Nanobody mutations against a Halieaceae DUF3192 domain-containing protein

Target sequence: MMLNRAAVLALVSLAGCAGVPDATDISEEISRGMNYEEIFVMLSDYEMERDFRGDATALQFCSGSNKNAEYVIVWFIGDQVEGVSQYYKEIPSDERCGWFFGEVDWAQAPTAVKTELYIE

Starting nanobody, numbered sequentially: QVQLQESGGGLVQAGGSLRLSCAASGRGLILLAMGWFRQAPGTEREFVAAIEVDDGTTYYADSVKGRFTISIDKAKNTVYLQMNSLKPEDTAVYYCAALYKDSEGFHGPYWGQGTQVTVSS

A model of the two together, with the target as the first chain:
Amino acid sequence: MMLNRAAVLALVSLAGCAGVPDATDISEEISRGMNYEEIFVMLSDYEMERDFRGDATALQFCSGSNKNAEYVIVWFIGDQVEGVSQYYKEIPSDERCGWFFGEVDWAQAPTAVKTELYIE
Amino acid sequence: QVQLQESGGGLVQAGGSLRLSCAASGRGLILLAMGWFRQAPGTEREFVAAIEVDDGTTYYADSVKGRFTISIDKAKNTVYLQMNSLKPEDTAVYYCAALYKDSEGFHGPYWGQGTQVTVSS
């Protein structure tokens, strides 16, 4: 009984360990007001890039490869989430999505972030 | 925090060769991949080559396949780009880049300062 469960769990783990959940799907679990530590733990297996401006942070993460690379920006003021943005890229075959993060455009940040930074 | 130190750029005639080097250092990090990108004036930065640190798997842009070879010395955390059969269109600033992991998670890309490669006719 235990050997069968262990074998099934090991098989499922091996078969299911191809990557992380789609970035756009996990982004639906990210809500305004969550703190940075919660997000950091949630995204610990994702390739990430951070950009800073004043007391605001843009944390990007990604998933997928080739024609299906997904990118999400989590916007913070201090340690609190203010919103998320999503974009997609075609990237070279078999490359890590983490090579190809787009440049953060702060003019596209949520209104609260733009107001905090005096950006129109 | 990773530090990257690039070298090996310069001026060379078409058909010639250059070898770029990039040494990575930093405390408490695990390098996942290293690579080279390039940017010519008036263009976006473009992928050239990358190598996975663990297993040595290499990737090349189509424009450089067969002419460029990326390699790594894992003991020194140093990546090399051997550039052969250089063409004027290879003229660009070449940037070393690294993807890495530390206690704060996966990071990258971290970019070097760039080294100029100029290929004359």
């Amino acid at each position: 009984m235990m050997l069968n469960r262990a074998a099934v769990l090991a098989l499922v783990s091996l078969a299911g360990c191809a990557g992380v959940p789609d970035a756009t799907d996990i982004s639906e679990e990210i809500s305004r007001g969550m703190n940075y530590e919660e997000i950091f733990v949630m995204l610990s297996d994702y390739e990430m890039e951070r950009d800073f401006r004043g007391d605001a942070t843009a944390l990007q993460f990604c998933s997928g490869s080739n024609k299906n690379a997904e990118y999400v920006i989590v916007w913070f003021i201090g340690d609190q989430v203010e919103g998320v943005s999503q974009y997609y890229k075609e990237i070279p075959s078999d490359e890590r999505c983490g090579w190809f993060f787009g440049e953060v455009d702060w003019a596209q940040a949520p209104t609260a972030v733009k107001t905090e930074l005096y950006i129109e | 925090q990773v530090q990257l130190q690039e070298s090996g750029g310069g001026l060379v005639q078409a058909g010639g060769s250059l070898r770029l080097s990039c040494a990575a250092s930093g405390r408490g990090l695990i390098l996942l991949a290293m690579g080279w990108f390039r940017q010519a004036p008036g263009t976006e930065r473009e992928f050239v080559a990358a190598i996975e640190v663990d297993d040595g798997t290499t990737y090349y842009a189509d424009s450089v396949k067969g002419r460029f070879t990326i390699s790594i010395d894992k003991a020194k955390n140093t990546v090399y780009l051997q550039m052969n059969s250089l063409k004027p269109e290879d003229t660009a600033v070449y940037y070393c880049a690294a993807l890495y992991k530390d206690s704060e998670g996966f990071h990258g890309p971290y970019w070097g300062q760039g080294t100029q490669v100029t290929v004359s006719s």

All structures and binding outcomes here are computed rather than measured.

Trial 1. Leu32Trp + Glu52Gln + Gly108Glu. In the starting baseline, Leu32 grazes target Arg96, Glu52 forms a salt bridge with it, and Gly108 shares a backbone hydrogen bond with target Met48. Predicted affinity falls sharply. No reliable pose emerges, so losing the charge pair and crowding the backbone bond are only possible causes.

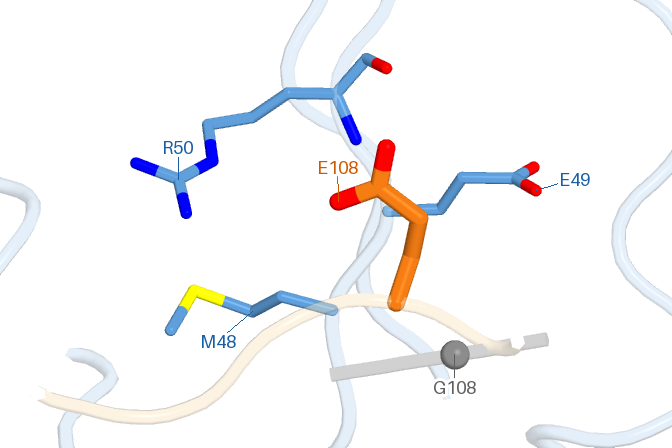
Gly108Glu overlaid on the baseline pose, with the old residue gray, the new orange, and target Met48, Glu49 and Arg50 blue. The close-ups each come from a single predicted structure, whose polar contacts are dashed; some don't hold up in repeat predictions, and the text doesn't count them.

Trial 2. Tyr59Glu + Leu99Arg + Gly108Ser. Tyr59 rests against target Asp94 and Glu95, Leu99 against target Arg96, Gly98 and Trp99, and Gly108 bonds to target Met48. Predicted binding is reduced, and the pose is uncertain. Both new charges would sit near like charges, which suggests repulsion.

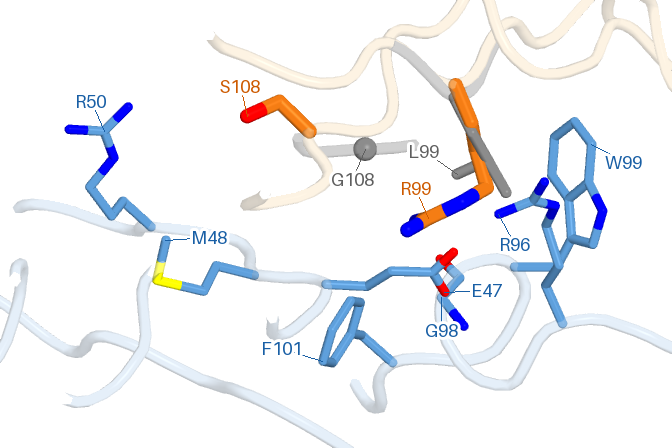
Leu99Arg + Gly108Ser overlaid on the baseline pose, with target Met48, Arg96 and Trp99.

Trial 3. Leu99Ile + Gly108Asp changes the leucine on target Trp99 and the glycine bonded to target Met48. The variant is expected to be a much weaker binder. It cannot be placed confidently; isoleucine's branching or aspartate's charge may disturb a close fit.

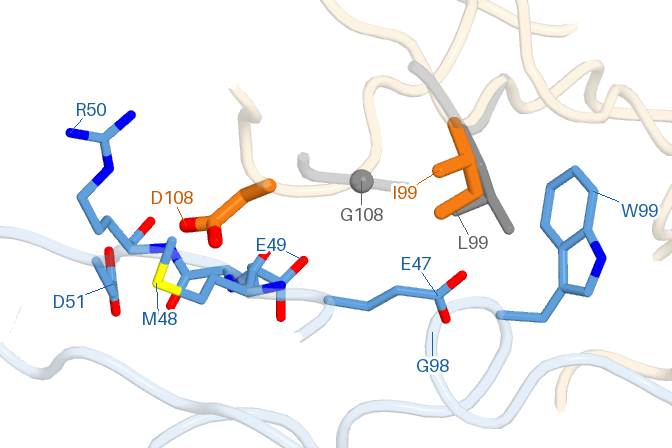
Leu99Ile + Gly108Asp overlaid on the baseline pose, with target Met48, Glu49 and Trp99.

Trial 4. Met34Ile + Ala98Trp + Glu104Met. Met34 and Ala98 lightly touch target Trp99, while Glu104 grazes target Phe40 and Met48. The predicted effect is negative. With no dependable pose, these faint contacts leave the cause open.

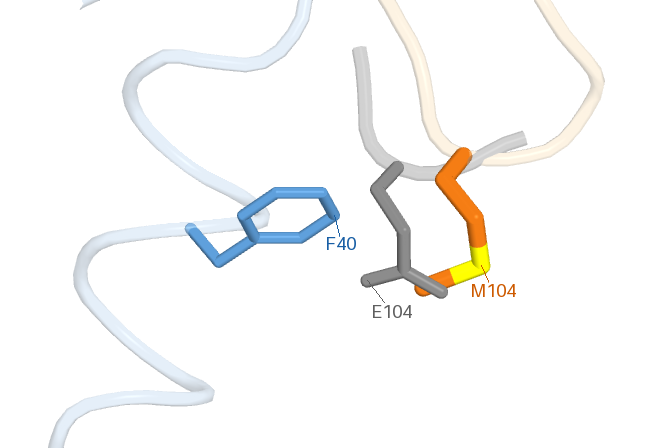
Glu104Met overlaid on the baseline pose, with target Phe40.

Trial 5. Tyr59Thr + Pro109Lys. Tyr59 lies against target Asp94 and Glu95, and Pro109 against target Trp99. Predicted affinity rises, and both mutations enter the baseline. The new residues keep those contacts and add hydrogen bonds, Thr59 to target Glu95 and Lys109 to the backbone of target Trp99. Binder Phe106 also shifts from target residues 45–47 onto Phe40, Met48 and Glu49. Either the bonds or this more hydrophobic seat could contribute.

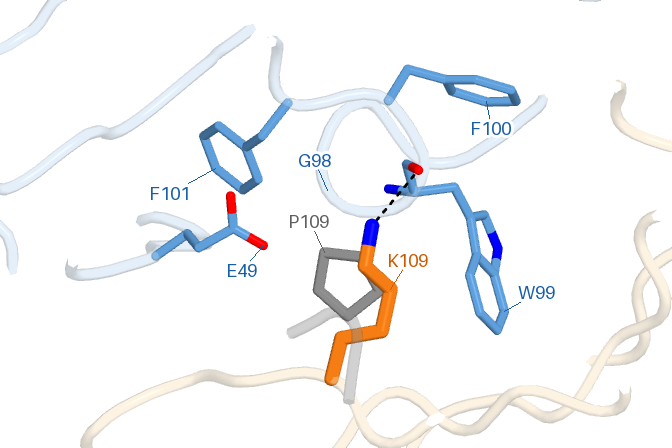
Pro109Lys with target Glu49, Trp99 and Phe100.

Trial 6. Glu52Arg + Phe106Pro + His107Phe. Glu52 pairs with target Arg96, Phe106 covers target Phe40 and residues 48–50, and His107 meets target Tyr46 and Glu47. By the model, the variant is far less likely to bind, and it has no settled pose. Arginine may repel target Arg96, while proline removes an aromatic ring and may distort CDR3.

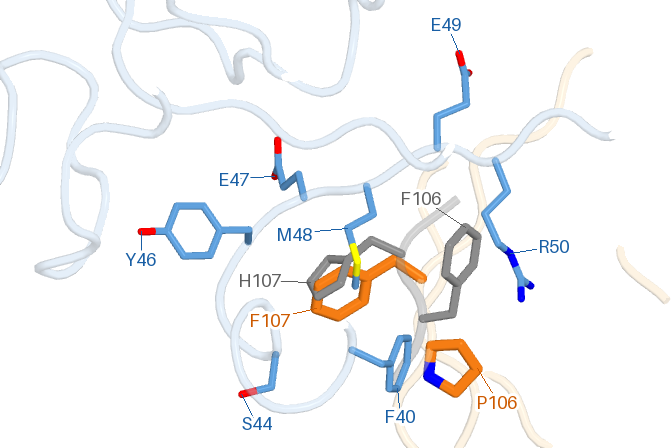
Phe106Pro + His107Phe overlaid on the baseline pose, with target Phe40, Tyr46 and Met48.

Trial 7. Leu99Tyr + Phe106Gln. Leu99 contacts target Arg96 and Trp99, and Phe106 sits on the target's Phe40 and Met48 patch. Predicted affinity falls. Tyr99 adds contacts with target Glu47 and Gly98, Gln106 hydrogen-bonds to target Tyr36, and Lys109 gains a salt bridge to target Glu49. These gains may not repay the packing lost at target Met48.

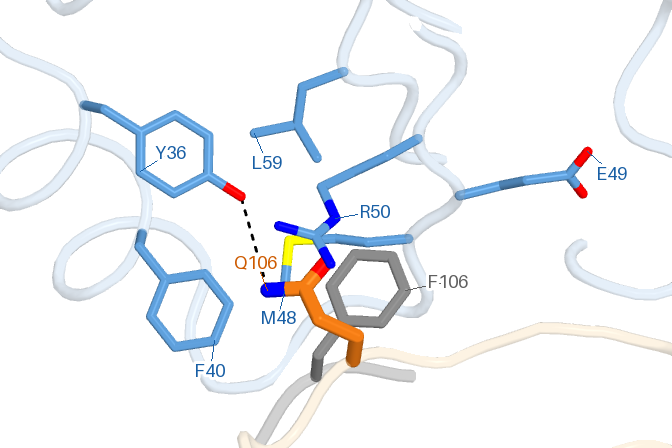
Phe106Gln with target Tyr36, Phe40 and Arg50.

Trial 8. Ala33Ser + Gly35Glu + Leu99Asp. Ala33 and Leu99 press against target Trp99, which Gly35 just reaches. Predicted binding is greatly reduced. No reliable pose results, plausibly because two carboxylates are costly to bury beside an indole ring.

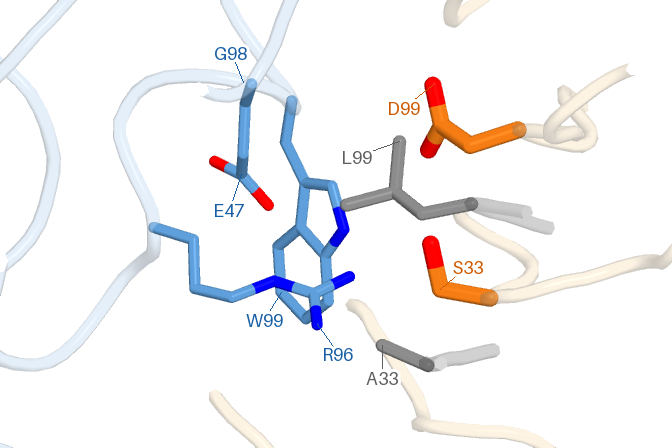
Ala33Ser + Leu99Asp with target Arg96 and Trp99.

Trial 9. Thr59Tyr + His107Thr. Thr59 hydrogen-bonds to target Glu95, and His107 lies against target Tyr46 and Glu47. This is expected to be a weaker binder. Thr107 gains a backbone bond to target Met48, Glu104 a salt bridge to target Arg50, and Phe106 a contact with target Leu59. However, Tyr59 lacks threonine's hydrogen bond, and binder Glu52 now sits near the like-charged target Glu95, which may outweigh those gains.

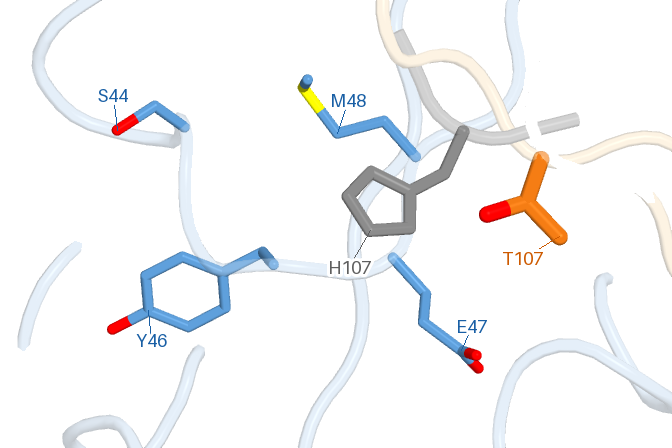
His107Thr with target Tyr46, Glu47 and Met48.

Trial 10. Ala33Ser + Glu52Asp + His107Val. Ala33 touches target Trp99, Glu52 pairs with target Arg96, and His107 meets target Tyr46 and Glu47. Predicted binding is improved, and all three carry forward. Ser33 hydrogen-bonds to target Trp99, the shorter Asp52 keeps the salt bridge, and Val107 makes a backbone bond to target Met48. Glu104 and Phe106 again reach target Arg50 and Leu59, respectively. Trial 9 shares these CDR3 gains, so the difference may lie in Ser33, Asp52 or keeping Thr59.

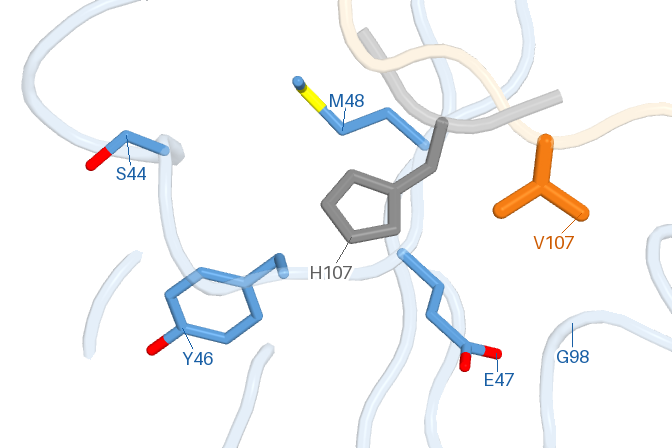
His107Val with target Glu47, Met48 and Gly98.

Trial 11. Gly35Trp changes a CDR1 residue that only brushes target Trp99. Predicted affinity falls steeply, and the pose becomes uncertain. Glycine probably leaves room for the target's indole, which a large side chain would take away.

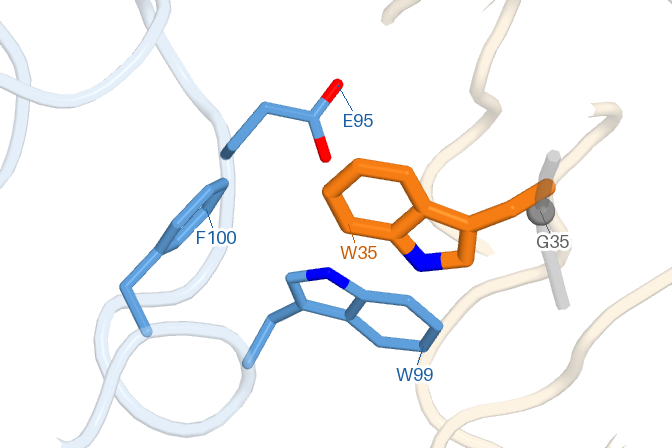
Gly35Trp with target Glu95, Trp99 and Phe100.

Trial 12. Val53Thr changes a CDR2 residue with no consistent target contact. The predicted effect is positive, and Thr53 joins the baseline. It makes no consistent contact either, so the interface does not explain the gain.

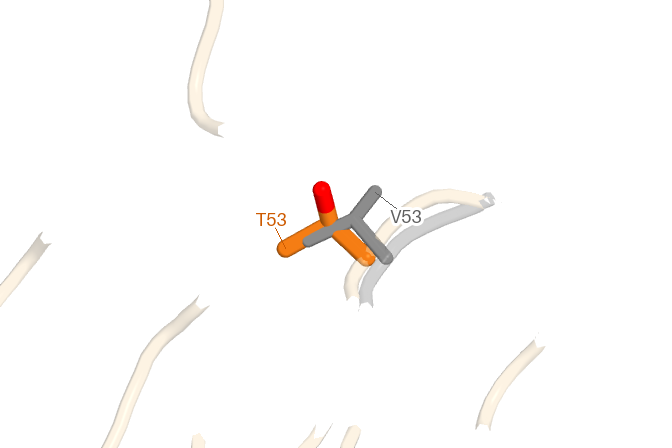
Val53Thr, with no target residue near enough to draw.

Trial 13. Met34Phe + Gly105Ile + Phe106Met. Met34 grazes target Trp99, Gly105 grazes target Met48, and Phe106 covers target Phe40, Leu59 and residues 48–50. The model makes this variant much less likely to bind. Met106 loses target Glu49 and Leu59, while Phe34 and Ile105 make only faint contact. Flexible methionine may fill the patch less well than a ring, though its effect is not isolated.

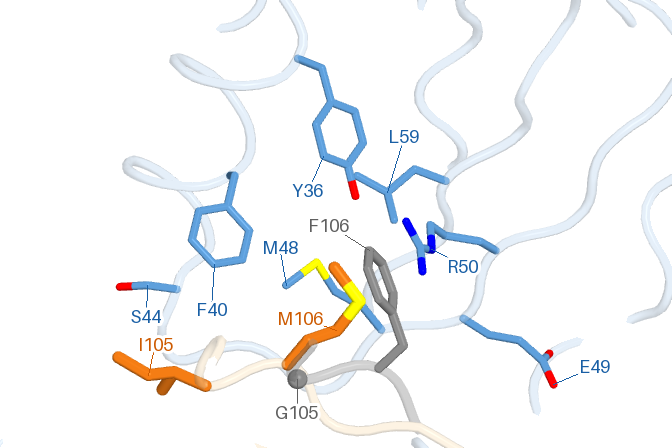
Gly105Ile + Phe106Met with target Phe40, Ser44, Met48 and Leu59.

Trial 14. Ser33Leu + Ala98Phe + Glu104Leu. Ser33 hydrogen-bonds to target Trp99, Ala98 skims it, and Glu104 pairs with target Arg50. Predicted binding is sharply reduced. Leu33 still touches the tryptophan, but the hydrogen bond is gone, as are the salt bridges to target Arg50 and Arg96. Hydrophobic bulk seems a poor substitute for these polar contacts.

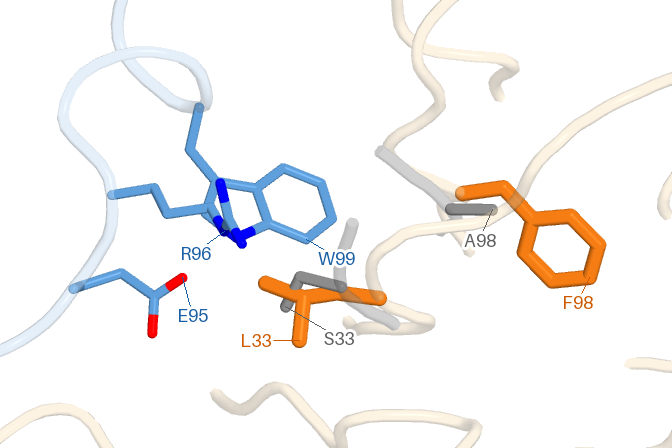
Ser33Leu + Ala98Phe with target Glu95, Arg96 and Trp99.

Trial 15. Ser33Asp + Gly35Val replaces the serine bonded to target Trp99 and the glycine beside it. The predicted effect is strongly negative, with no dependable pose. A buried charge, lost space around the indole, or both could be responsible.

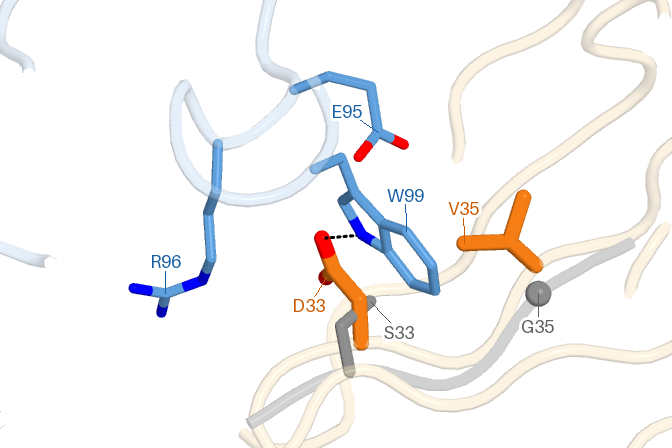
Ser33Asp + Gly35Val with target Glu95, Arg96 and Trp99.

Trial 16. Leu99Tyr + Gly105Tyr + Phe106Lys. Leu99 contacts target Arg96, Gly98 and Trp99, Gly105 skims target Met48, and Phe106 occupies the patch around target Phe40. A far weaker binder is expected, and its placement is unresolved. Lysine probably suits that largely hydrophobic patch poorly, and the tyrosines may add crowding.

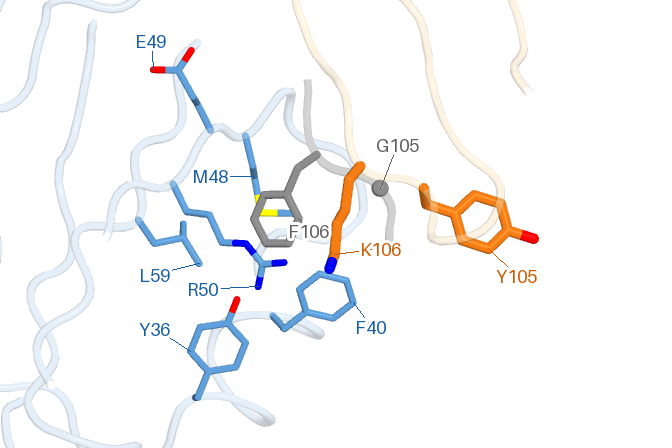
Gly105Tyr + Phe106Lys overlaid on the baseline pose, with target Phe40, Met48 and Arg50.

The best design overall is the baseline from trial 12, carrying Ala33Ser + Glu52Asp + Val53Thr + Tyr59Thr + His107Val + Pro109Lys. Its predicted binding is greatly improved over the start, with moderate confidence in the modelled interface.

Final sequence: QVQLQESGGGLVQAGGSLRLSCAASGRGLILLSMGWFRQAPGTEREFVAAIDTDDGTTTYADSVKGRFTISIDKAKNTVYLQMNSLKPEDTAVYYCAALYKDSEGFVGKYWGQGTQVTVSS

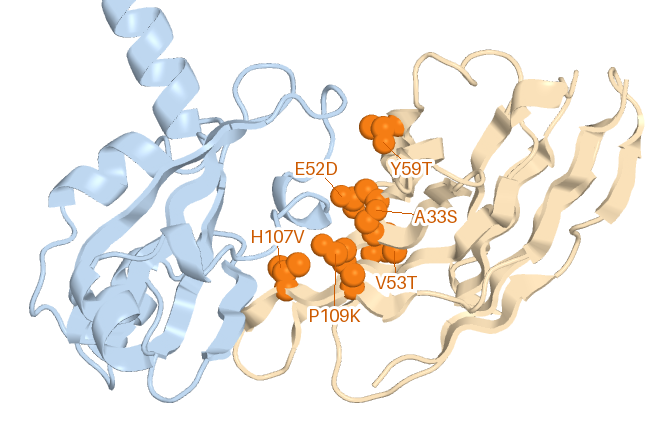
The final complex, with the target pale blue, the binder pale orange and mutated side chains as orange spheres.

The predictions favor a binder that encloses target Trp99 without crowding it. Binder Phe37, Ala97 and Leu99 supply nonpolar walls, Ser33 and Lys109 add hydrogen bonds, and Gly35 appears to provide space. Nearby, binder Phe47 covers target Pro92 and Phe100. A second anchor is the aromatic ring of binder Phe106 on target Phe40, Met48 and Leu59, next to Val107 and its backbone bond.

Around these anchors, the predictions favor acids at binder positions 52 and 104, facing target Arg96 and Arg50, and a small hydroxyl side chain at 59 for target Glu95. Threonine is preferred over valine at 53 for reasons unknown. They disfavor bulk at 35, and variants that put charge at 33 or 99 or replace Phe106 or Gly108, although only the cost of Gly35Trp is seen in isolation.